Client: The target is ribose-phosphate pyrophosphokinase, with this sequence: MSNITFVDESATIKWITFSDKTETCKIEPVKVSGSHGVGFMSIGNHIQINIEDATRDLIRLGLVKDTLSRMGVSDVKLTLGYFPQARADRVFEKGNPLPVKVFADILNSFGFSKVYIFDPHSDVTPALINNVEVISQTTMLNNQLTIIKRYMNDFTLCAPDLGATKKIFDSVQAFGHIDYIQAVKIRDVKTGDIVKCDLTVDKVGGNILIVDDICDGAASFKFLAHKLKEKGADKVGLYVTHGIFSKGLDVLGGYVDYVFCPNIVGGYINQQDIQKFNSK

The starting binder is: RRDDDDDDDDRRRALRLAERFLRRNRGIDLDDVDYDYEVFEIYDDDRHRYLAVDFDIRLRRDDRRRRRLLAFFFDPDDDVLIFFGDYEEDDDR

Computed backbone of the complex, before any changes:
Amino acid sequence: MSNITFVDESATIKWITFSDKTETCKIEPVKVSGSHGVGFMSIGNHIQINIEDATRDLIRLGLVKDTLSRMGVSDVKLTLGYFPQARADRVFEKGNPLPVKVFADILNSFGFSKVYIFDPHSDVTPALINNVEVISQTTMLNNQLTIIKRYMNDFTLCAPDLGATKKIFDSVQAFGHIDYIQAVKIRDVKTGDIVKCDLTVDKVGGNILIVDDICDGAASFKFLAHKLKEKGADKVGLYVTHGIFSKGLDVLGGYVDYVFCPNIVGGYINQQDIQKFNSK
Amino acid sequence: RRDDDDDDDDRRRALRLAERFLRRNRGIDLDDVDYDYEVFEIYDDDRHRYLAVDFDIRLRRDDRRRRRLLAFFFDPDDDVLIFFGDYEEDDDR
Repeated sequence: MSNITFVDESATIKWITFSDKTETCKIEPVKVSGSHGVGFMSIGNHIQINIEDATRDLIRLGLVKDTLSRMGVSDVKLTLGYFPQARADRVFEKGNPLPVKVFADILNSFGFSKVYIFDPHSDVTPALINNVEVISQTTMLNNQLTIIKRYMNDFTLCAPDLGATKKIFDSVQAFGHIDYIQAVKIRDVKTGDIVKCDLTVDKVGGNILIVDDICDGAASFKFLAHKLKEKGADKVGLYVTHGIFSKGLDVLGGYVDYVFCPNIVGGYINQQDIQKFNSK
Repeated sequence: RRDDDDDDDDRRRALRLAERFLRRNRGIDLDDVDYDYEVFEIYDDDRHRYLAVDFDIRLRRDDRRRRRLLAFFFDPDDDVLIFFGDYEEDDDR
């Protein structure tokens, strides 16, 4: 199945990989059977992508856009969601690139009429993308609240580190009847590994929803969830806008009760894995 | 708050697009299932209005009840539907 799809399912995309690892595609409209004969859907102009391999997938977007242009589909809109290299947003030393700019320049060359990104790591990414529409963490979390409340009823937000505080405070202000608690991470200066995760308060109660922009190996959220339960939390949920979960979800078992993730990235898990985890 | 007529039109468009997605992408015909839905407004930075569309669809398989919770996001300015969540659980367990 293609990782790039039409939102309205009006067409399918088939990929062909050559021996040198280059690709091409075929886009075909979906057949519609009528009372006497076969028709085809009009091909929609809104595509979405599940990022599995960031470099390959950037080129795939170009291939799909070129194909659509040749088929007469204009004003093509993209739900990108996750922007690859968004955390590589500064030059650390002489001789290093600015990877986010390189990716953005390539994406911009394809000429999408609108590009939706979710909860970007910093303001650098949207500043680089033509025709960008940012859907903030607060907006996306607000969209998920009905589902989260079904699992957790009332809850307090948790900022997992100082970097998450601004966005969580924006959510507190927007929702009006929710508080947050602050965690801090202490890292080993030599290795960069987290050596301690603690709360700025001595005790917590009720259900707690940890909120952050992205999760990968999940170890830091496991430690935080454990600390929250030690301090009195009942159920602990994890909300991340972008979920890589490169080590799967099982590592969170026994600590995090529910995972909420609107944008799964990297191909390590799928939505059914989250459904199975939350059913336990 | 927007004008009531504009809000009703946006809500109807959002629902029509979501129903199309459910039929074509998920194989769910809302005429054939028991469901509830909600449409509500979300504002980003007080300047851009979006609509959230949530479905709670009740399914029956092998004498077991299941629920499917689906979340959509609609940008009325560009007539764009974005699908965010698809959660399924046993209703009877």

Consultant: Every structure here, and every gain, loss or lack of change, is a computed estimate rather than a measurement.

Client: Does Ala52Leu + Asp54Tyr + Tyr87Pro reduce the binder's affinity for the target?

Consultant: Yes, predicted affinity falls sharply, and no reliable complex emerges. Binder Asp54 gives up its hydrogen bond to target Thr146, and binder Tyr87 its hold on target Gln144 and Ile147, while Ala52 only grazes target Asn143 to begin with. Proline suits strands poorly, but the blame cannot be assigned to one substitution.

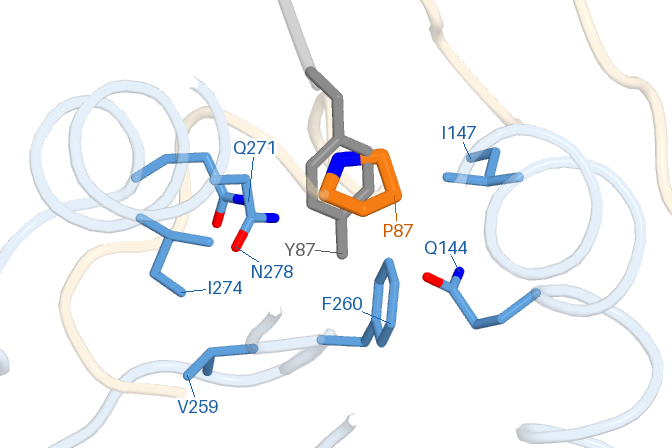
Tyr87Pro overlaid on the earlier pose near target Gln144 and Ile147, with the old side chain gray, the new one orange and target residues blue. Here and below, any dashes link polar atoms that lie close in one sampled model; some don't hold up in repeat predictions, and the text doesn't count them.

Client: Is this binder improved by Tyr50Lys + Ala71Ser + Phe73Trp?

Consultant: It appears not; modelled binding is far worse, with no dependable placement. In the starting binder, Tyr50 hydrogen-bonds to target Glu133, it and Phe73 rest against target Thr139, and Ala71 makes only glancing contact. A charge and a larger ring may disturb that aromatic pair.

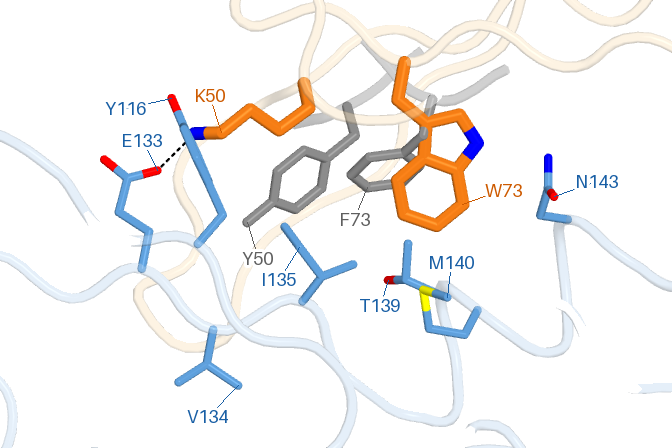
Phe73Trp and Tyr50Lys near target Glu133, Ile135, Thr139 and Asn143.

Client: Suppose I say Phe83Trp would impair recognition of the target. True?

Consultant: Not true; recognition is predicted to improve. On the binder's fourth strand, Phe83 has no lasting contact, whereas Trp83 lies against target Phe118 and Pro262, probably because its larger ring reaches this nonpolar patch. Elsewhere, binder Phe21 meets target Asp8 and Glu9, and binder Arg26 forms a salt bridge with Glu9, although binder Phe72 loses its backbone hydrogen bond to target Asn143. This becomes the best design so far.

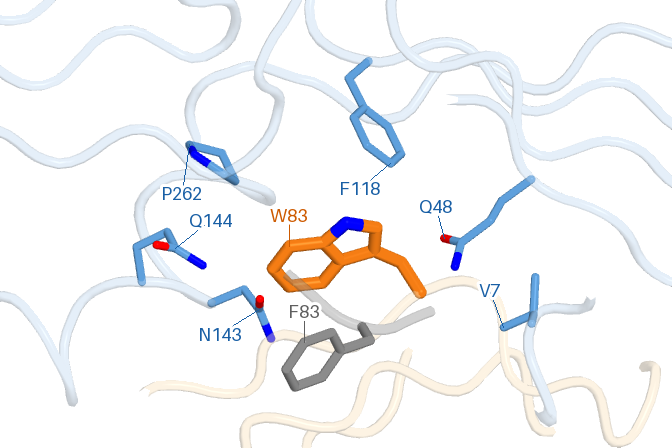
Phe83Trp beside target Phe118 and Pro262.

Client: Does Val53Ala lower affinity?

Consultant: Yes, computed affinity drops steeply, and the binding position becomes uncertain. Binder Val53 has no persistent contact with the target, so contacts don't explain this. Valine favors strands more than alanine does and may support the binder's fold.

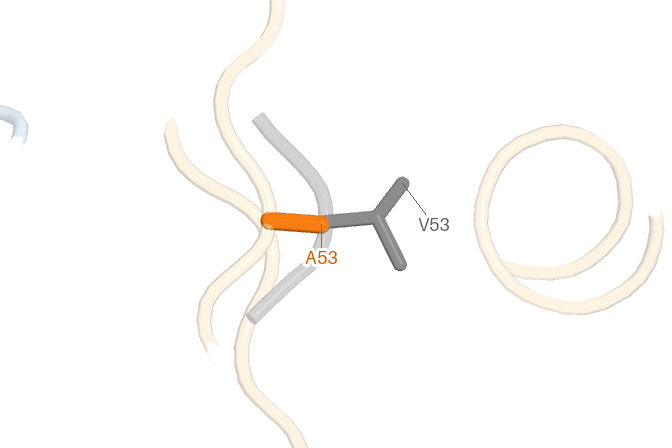
Val53Ala, with no target residue close enough to draw.

Client: Is the binder improved by Leu81Ile?

Consultant: It appears not; predicted binding worsens. Either residue at this fourth-strand position touches target Val7 and makes a backbone hydrogen bond to target His46. The binder even adds contacts elsewhere, so the cause is unclear. Isoleucine's branch near the backbone may fit less comfortably.

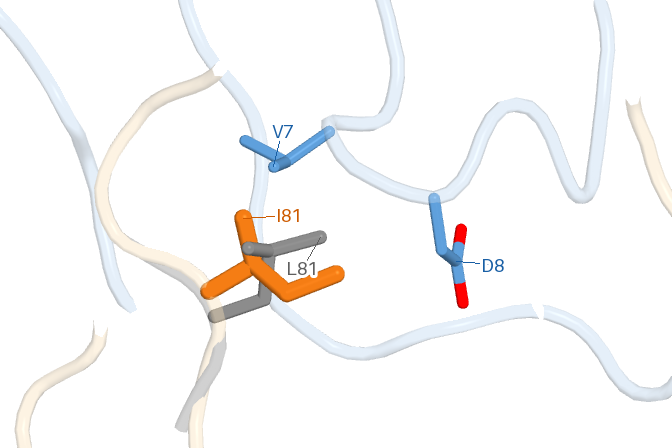
Leu81Ile beside target Val7 and Asp8.

Client: Leu69Phe + Ile82Leu + Asp86Met would impair recognition. True?

Consultant: True, predicted recognition suffers badly, leaving no credible complex. In the best design so far, Leu69 sits against target Thr146 and Ile147, and Asp86 just brushes target Gln275. Binder Ile82 contacts target Tyr116 and Ile135 while its backbone bonds to target Thr79. Reshaping these side chains may spoil the fit, though none is isolated.

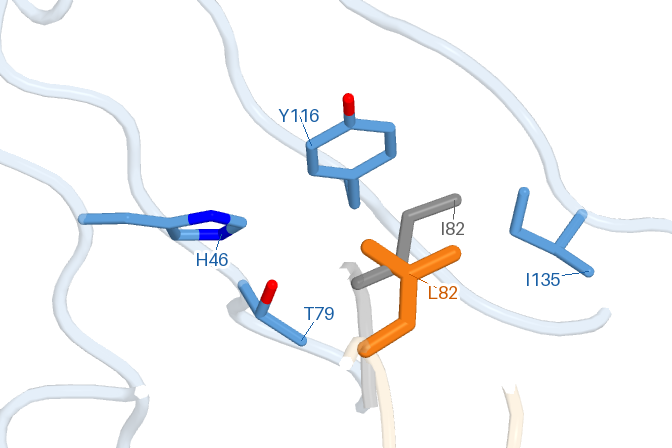
Ile82Leu near target Thr79, Tyr116 and Ile135.

Client: Does Arg67Val reduce affinity?

Consultant: Yes, modelled affinity plunges, and the binder finds no convincing position. Arg67, on its third strand, lies against target Arg150 despite their like charges. Arginines can stack, especially with acidic residues nearby, so removing the repulsion may also remove useful packing.

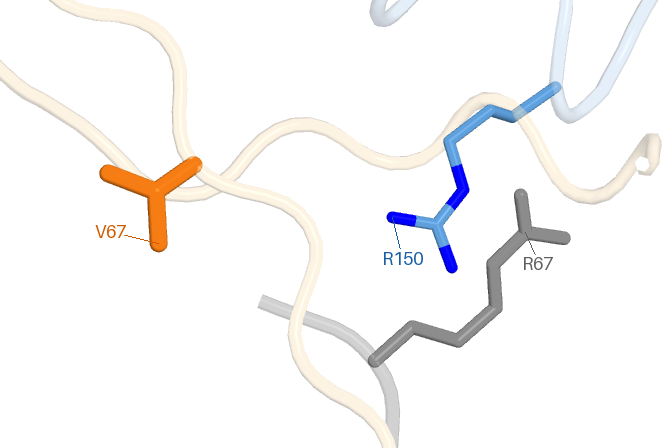
Arg67Val overlaid on the earlier pose beside target Arg150.

Client: Is the binder improved by Arg26Asn?

Consultant: It appears not; computed binding is much worse, with no trustworthy arrangement. Arg26, in the binder's first helix, forms a salt bridge with target Glu9. Asparagine is shorter and neutral, so losing that attraction is a plausible cause.

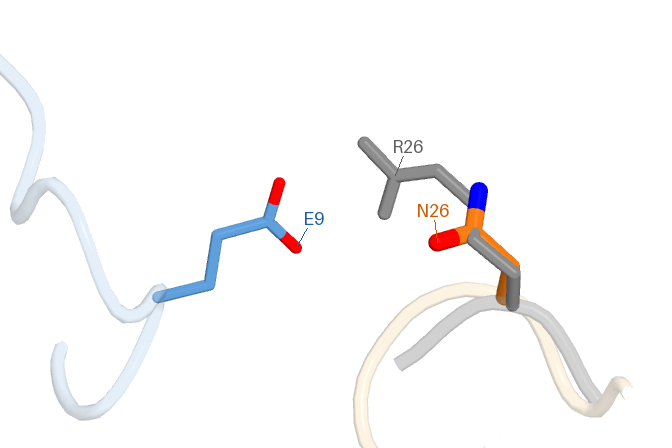
Arg26Asn near target Glu9.

Client: Ile42Leu + Arg67Lys + Asp75Asn would impair recognition. True?

Consultant: True, the predicted loss is severe, and the complex cannot be reliably placed. Beforehand, binder Ile42 nestles against target Thr139, Asn142 and Asn143, and binder Asp75 pairs with target Lys114 and hydrogen-bonds to Tyr116. Asparagine lacks the charge for that pairing, and lysine lacks the flat group binder Arg67 may stack on target Arg150. Any of these conservative changes could be responsible.

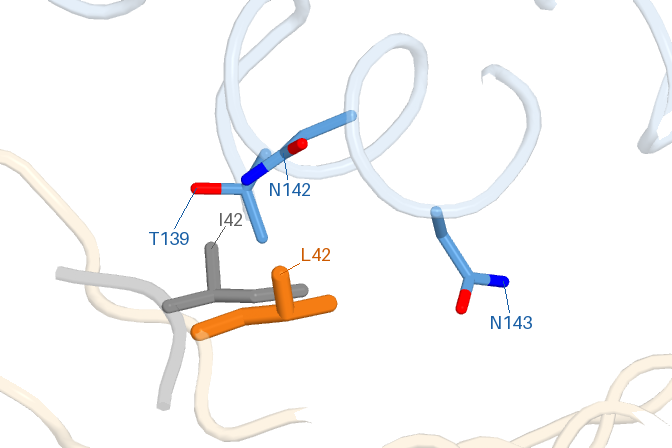
Ile42Leu beside target Thr139, Asn142 and Asn143.

Client: Does Ala71Asn reduce affinity?

Consultant: No, predicted affinity rises. On the binder's third strand, Ala71 scarcely reaches target Asn143, whereas Asn71 hydrogen-bonds to it. The amide seems to have the length and polarity this spot needs. Binder Trp83 also gains a hydrogen bond to the backbone of target Pro262. Asn71 joins Trp83 in the best design so far.

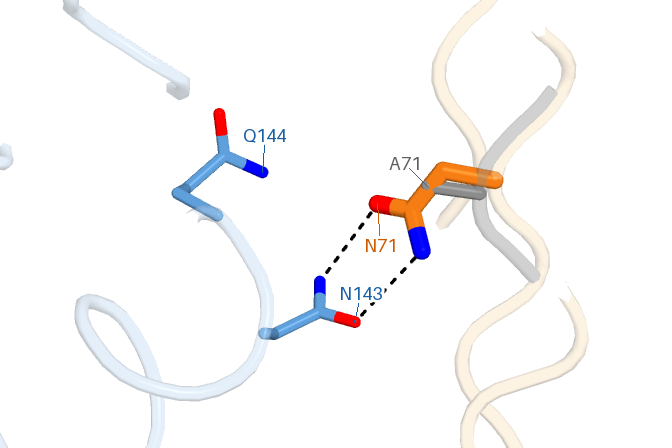
Ala71Asn beside target Asn143 and Gln144.

Client: Is the binder improved by Asp44Gln + Tyr50Phe + Phe84Val?

Consultant: It appears so, according to the predictions. Binder Gln44 keeps the aspartate's hydrogen bonds to target Ser136 and Thr139 and adds bonds to the backbone of Val134 and Ser136, plausibly because it is longer and can donate hydrogens. Binder Phe50 gives up the bond to target Glu133 but still covers Ile135 and Thr139. Binder position 84 makes only faint contact either way, and Trp83 loses its new hydrogen bond. The substitutions share the credit, and all carry forward.

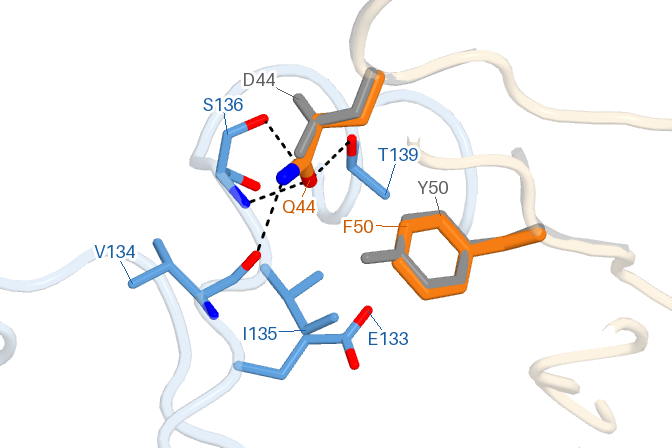
Asp44Gln and Tyr50Phe along target Glu133, Val134, Ile135, Ser136 and Thr139.

Client: Val80Glu would impair recognition. True?

Consultant: Not true; predicted recognition stays about level. Binder Glu80 retains valine's packing on target His46, Lys77 and Tyr116, adding a hydrogen bond to His46 and a salt bridge with Lys77. However, binder Asp78 and Glu89 lose their salt bridges to target Lys114 and Arg150, which may cancel the gain. Val80 stays.

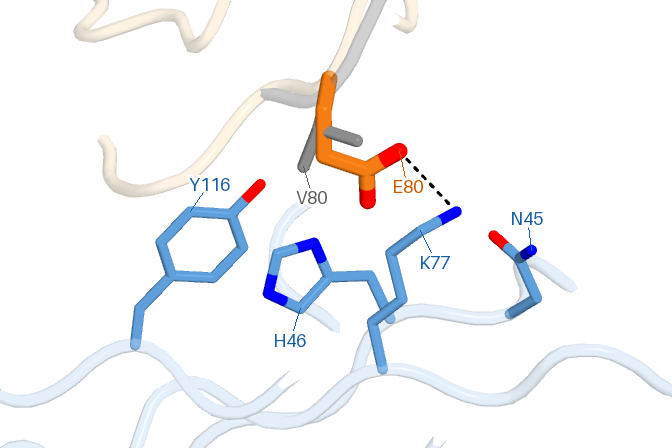
Val80Glu among target His46, Lys77 and Tyr116.

Client: Does His48Lys reduce affinity?

Consultant: No, computed affinity seems steady. His48, on the binder's second strand, hardly meets target Glu133. Lysine leans against it without forming a salt bridge and also approaches the positive target Lys114, so attraction and repulsion may balance. His48 stays.

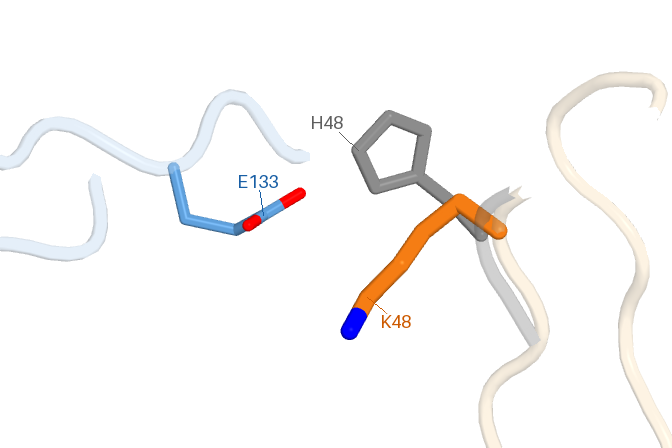
His48Lys beside target Glu133.

Client: Is the binder improved by Phe21Lys + Leu81Trp + Glu88Lys?

Consultant: It appears not; predicted binding deteriorates greatly, with no settled complex. Binder Phe21 normally rests on target Asp8 and Glu9, while Glu88 only skims target Gln272 and Gln275. Lysine might seem suited to that acidic loop, but it sacrifices a ring, and tryptophan may crowd binder position 81 near target Val7. Their effects cannot be separated.

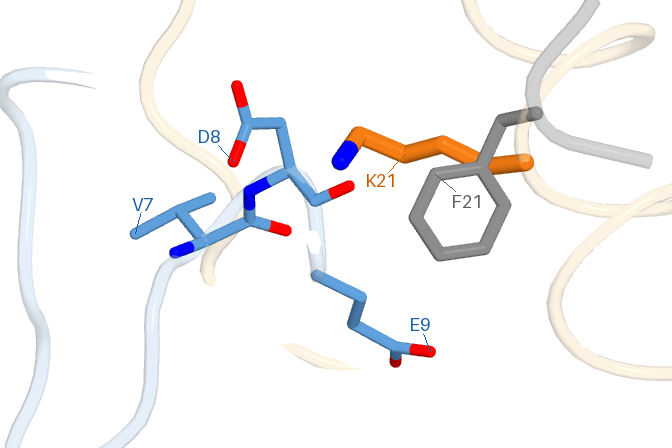
Phe21Lys overlaid on the earlier pose near target Val7, Asp8 and Glu9.

Client: Asp45Ser + Leu69Tyr + Val80Glu would impair recognition. True?

Consultant: Not true; modelled recognition is roughly unchanged. Binder position 45 has no stable contact either way, and Tyr69 keeps leucine's contact with target Ile147 but not Thr146. Binder Glu80 again bonds to target His46 and Lys77, while binder Asp56 and Asp78 lose salt bridges, perhaps offsetting that. None is kept.

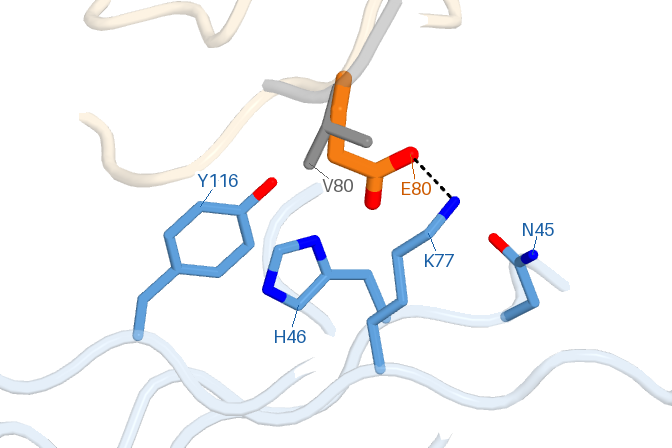
Val80Glu near target His46, Lys77 and Tyr116.

Client: Does Gln44Phe + Asp75Gln + Leu81Glu reduce affinity?

Consultant: Yes, predicted affinity falls heavily, and no position is well supported. Phenylalanine cannot reproduce binder Gln44's hydrogen bonds around target Ser136, glutamine cannot keep binder Asp75's salt bridge with target Lys114, and Glu81 puts a charge beside nonpolar target Val7. Each is a possible cause.

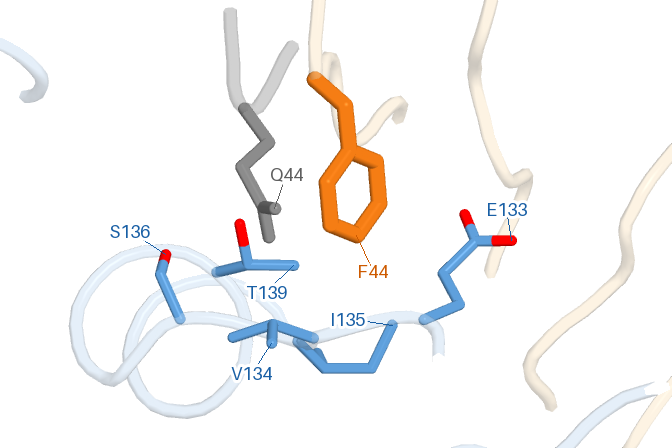
Gln44Phe overlaid on the earlier pose near target Val134, Ser136 and Thr139.

Client: Which design comes out best?

Consultant: The one carrying Asp44Gln + Tyr50Phe + Ala71Asn + Phe83Trp + Phe84Val, which is predicted to bind far better than the start, with a confidently modelled interface: RRDDDDDDDDRRRALRLAERFLRRNRGIDLDDVDYDYEVFEIYQDDRHRFLAVDFDIRLRRDDRRRRRLLNFFFDPDDDVLIWVGDYEEDDDR

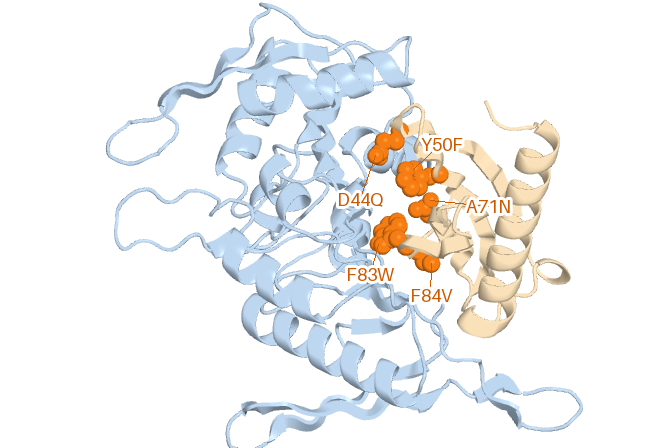
The final complex, with the target pale blue, the binder pale orange and side chains that differ from the start as orange spheres.

Client: What does this target want from a binder?

Consultant: The predictions favor tryptophan at binder position 83 against target Phe118 and Pro262, and asparagine at 71 for target Asn143. Single substitutions also support keeping binder Arg26 by target Glu9, Arg67 against target Arg150, Leu81 by target Val7, and Val53 away from the interface.

With less direct evidence, they favor binder Gln44 bonding around target Ser136, and nonpolar Ile42, Phe50 and Phe73 around target Thr139. Acidic binder residues meet the target's positive charges: Asp75 and Asp78 at Lys114, Asp56 and Glu89 at Arg150.

The predictions argue against shortening the binder's side chains at 26, 53 or 67, and against assuming that a similar residue is interchangeable, as at 81. Adding charge at binder position 48 or 80 brings no net predicted gain, so a new contact is best judged alongside what the rest of the interface loses.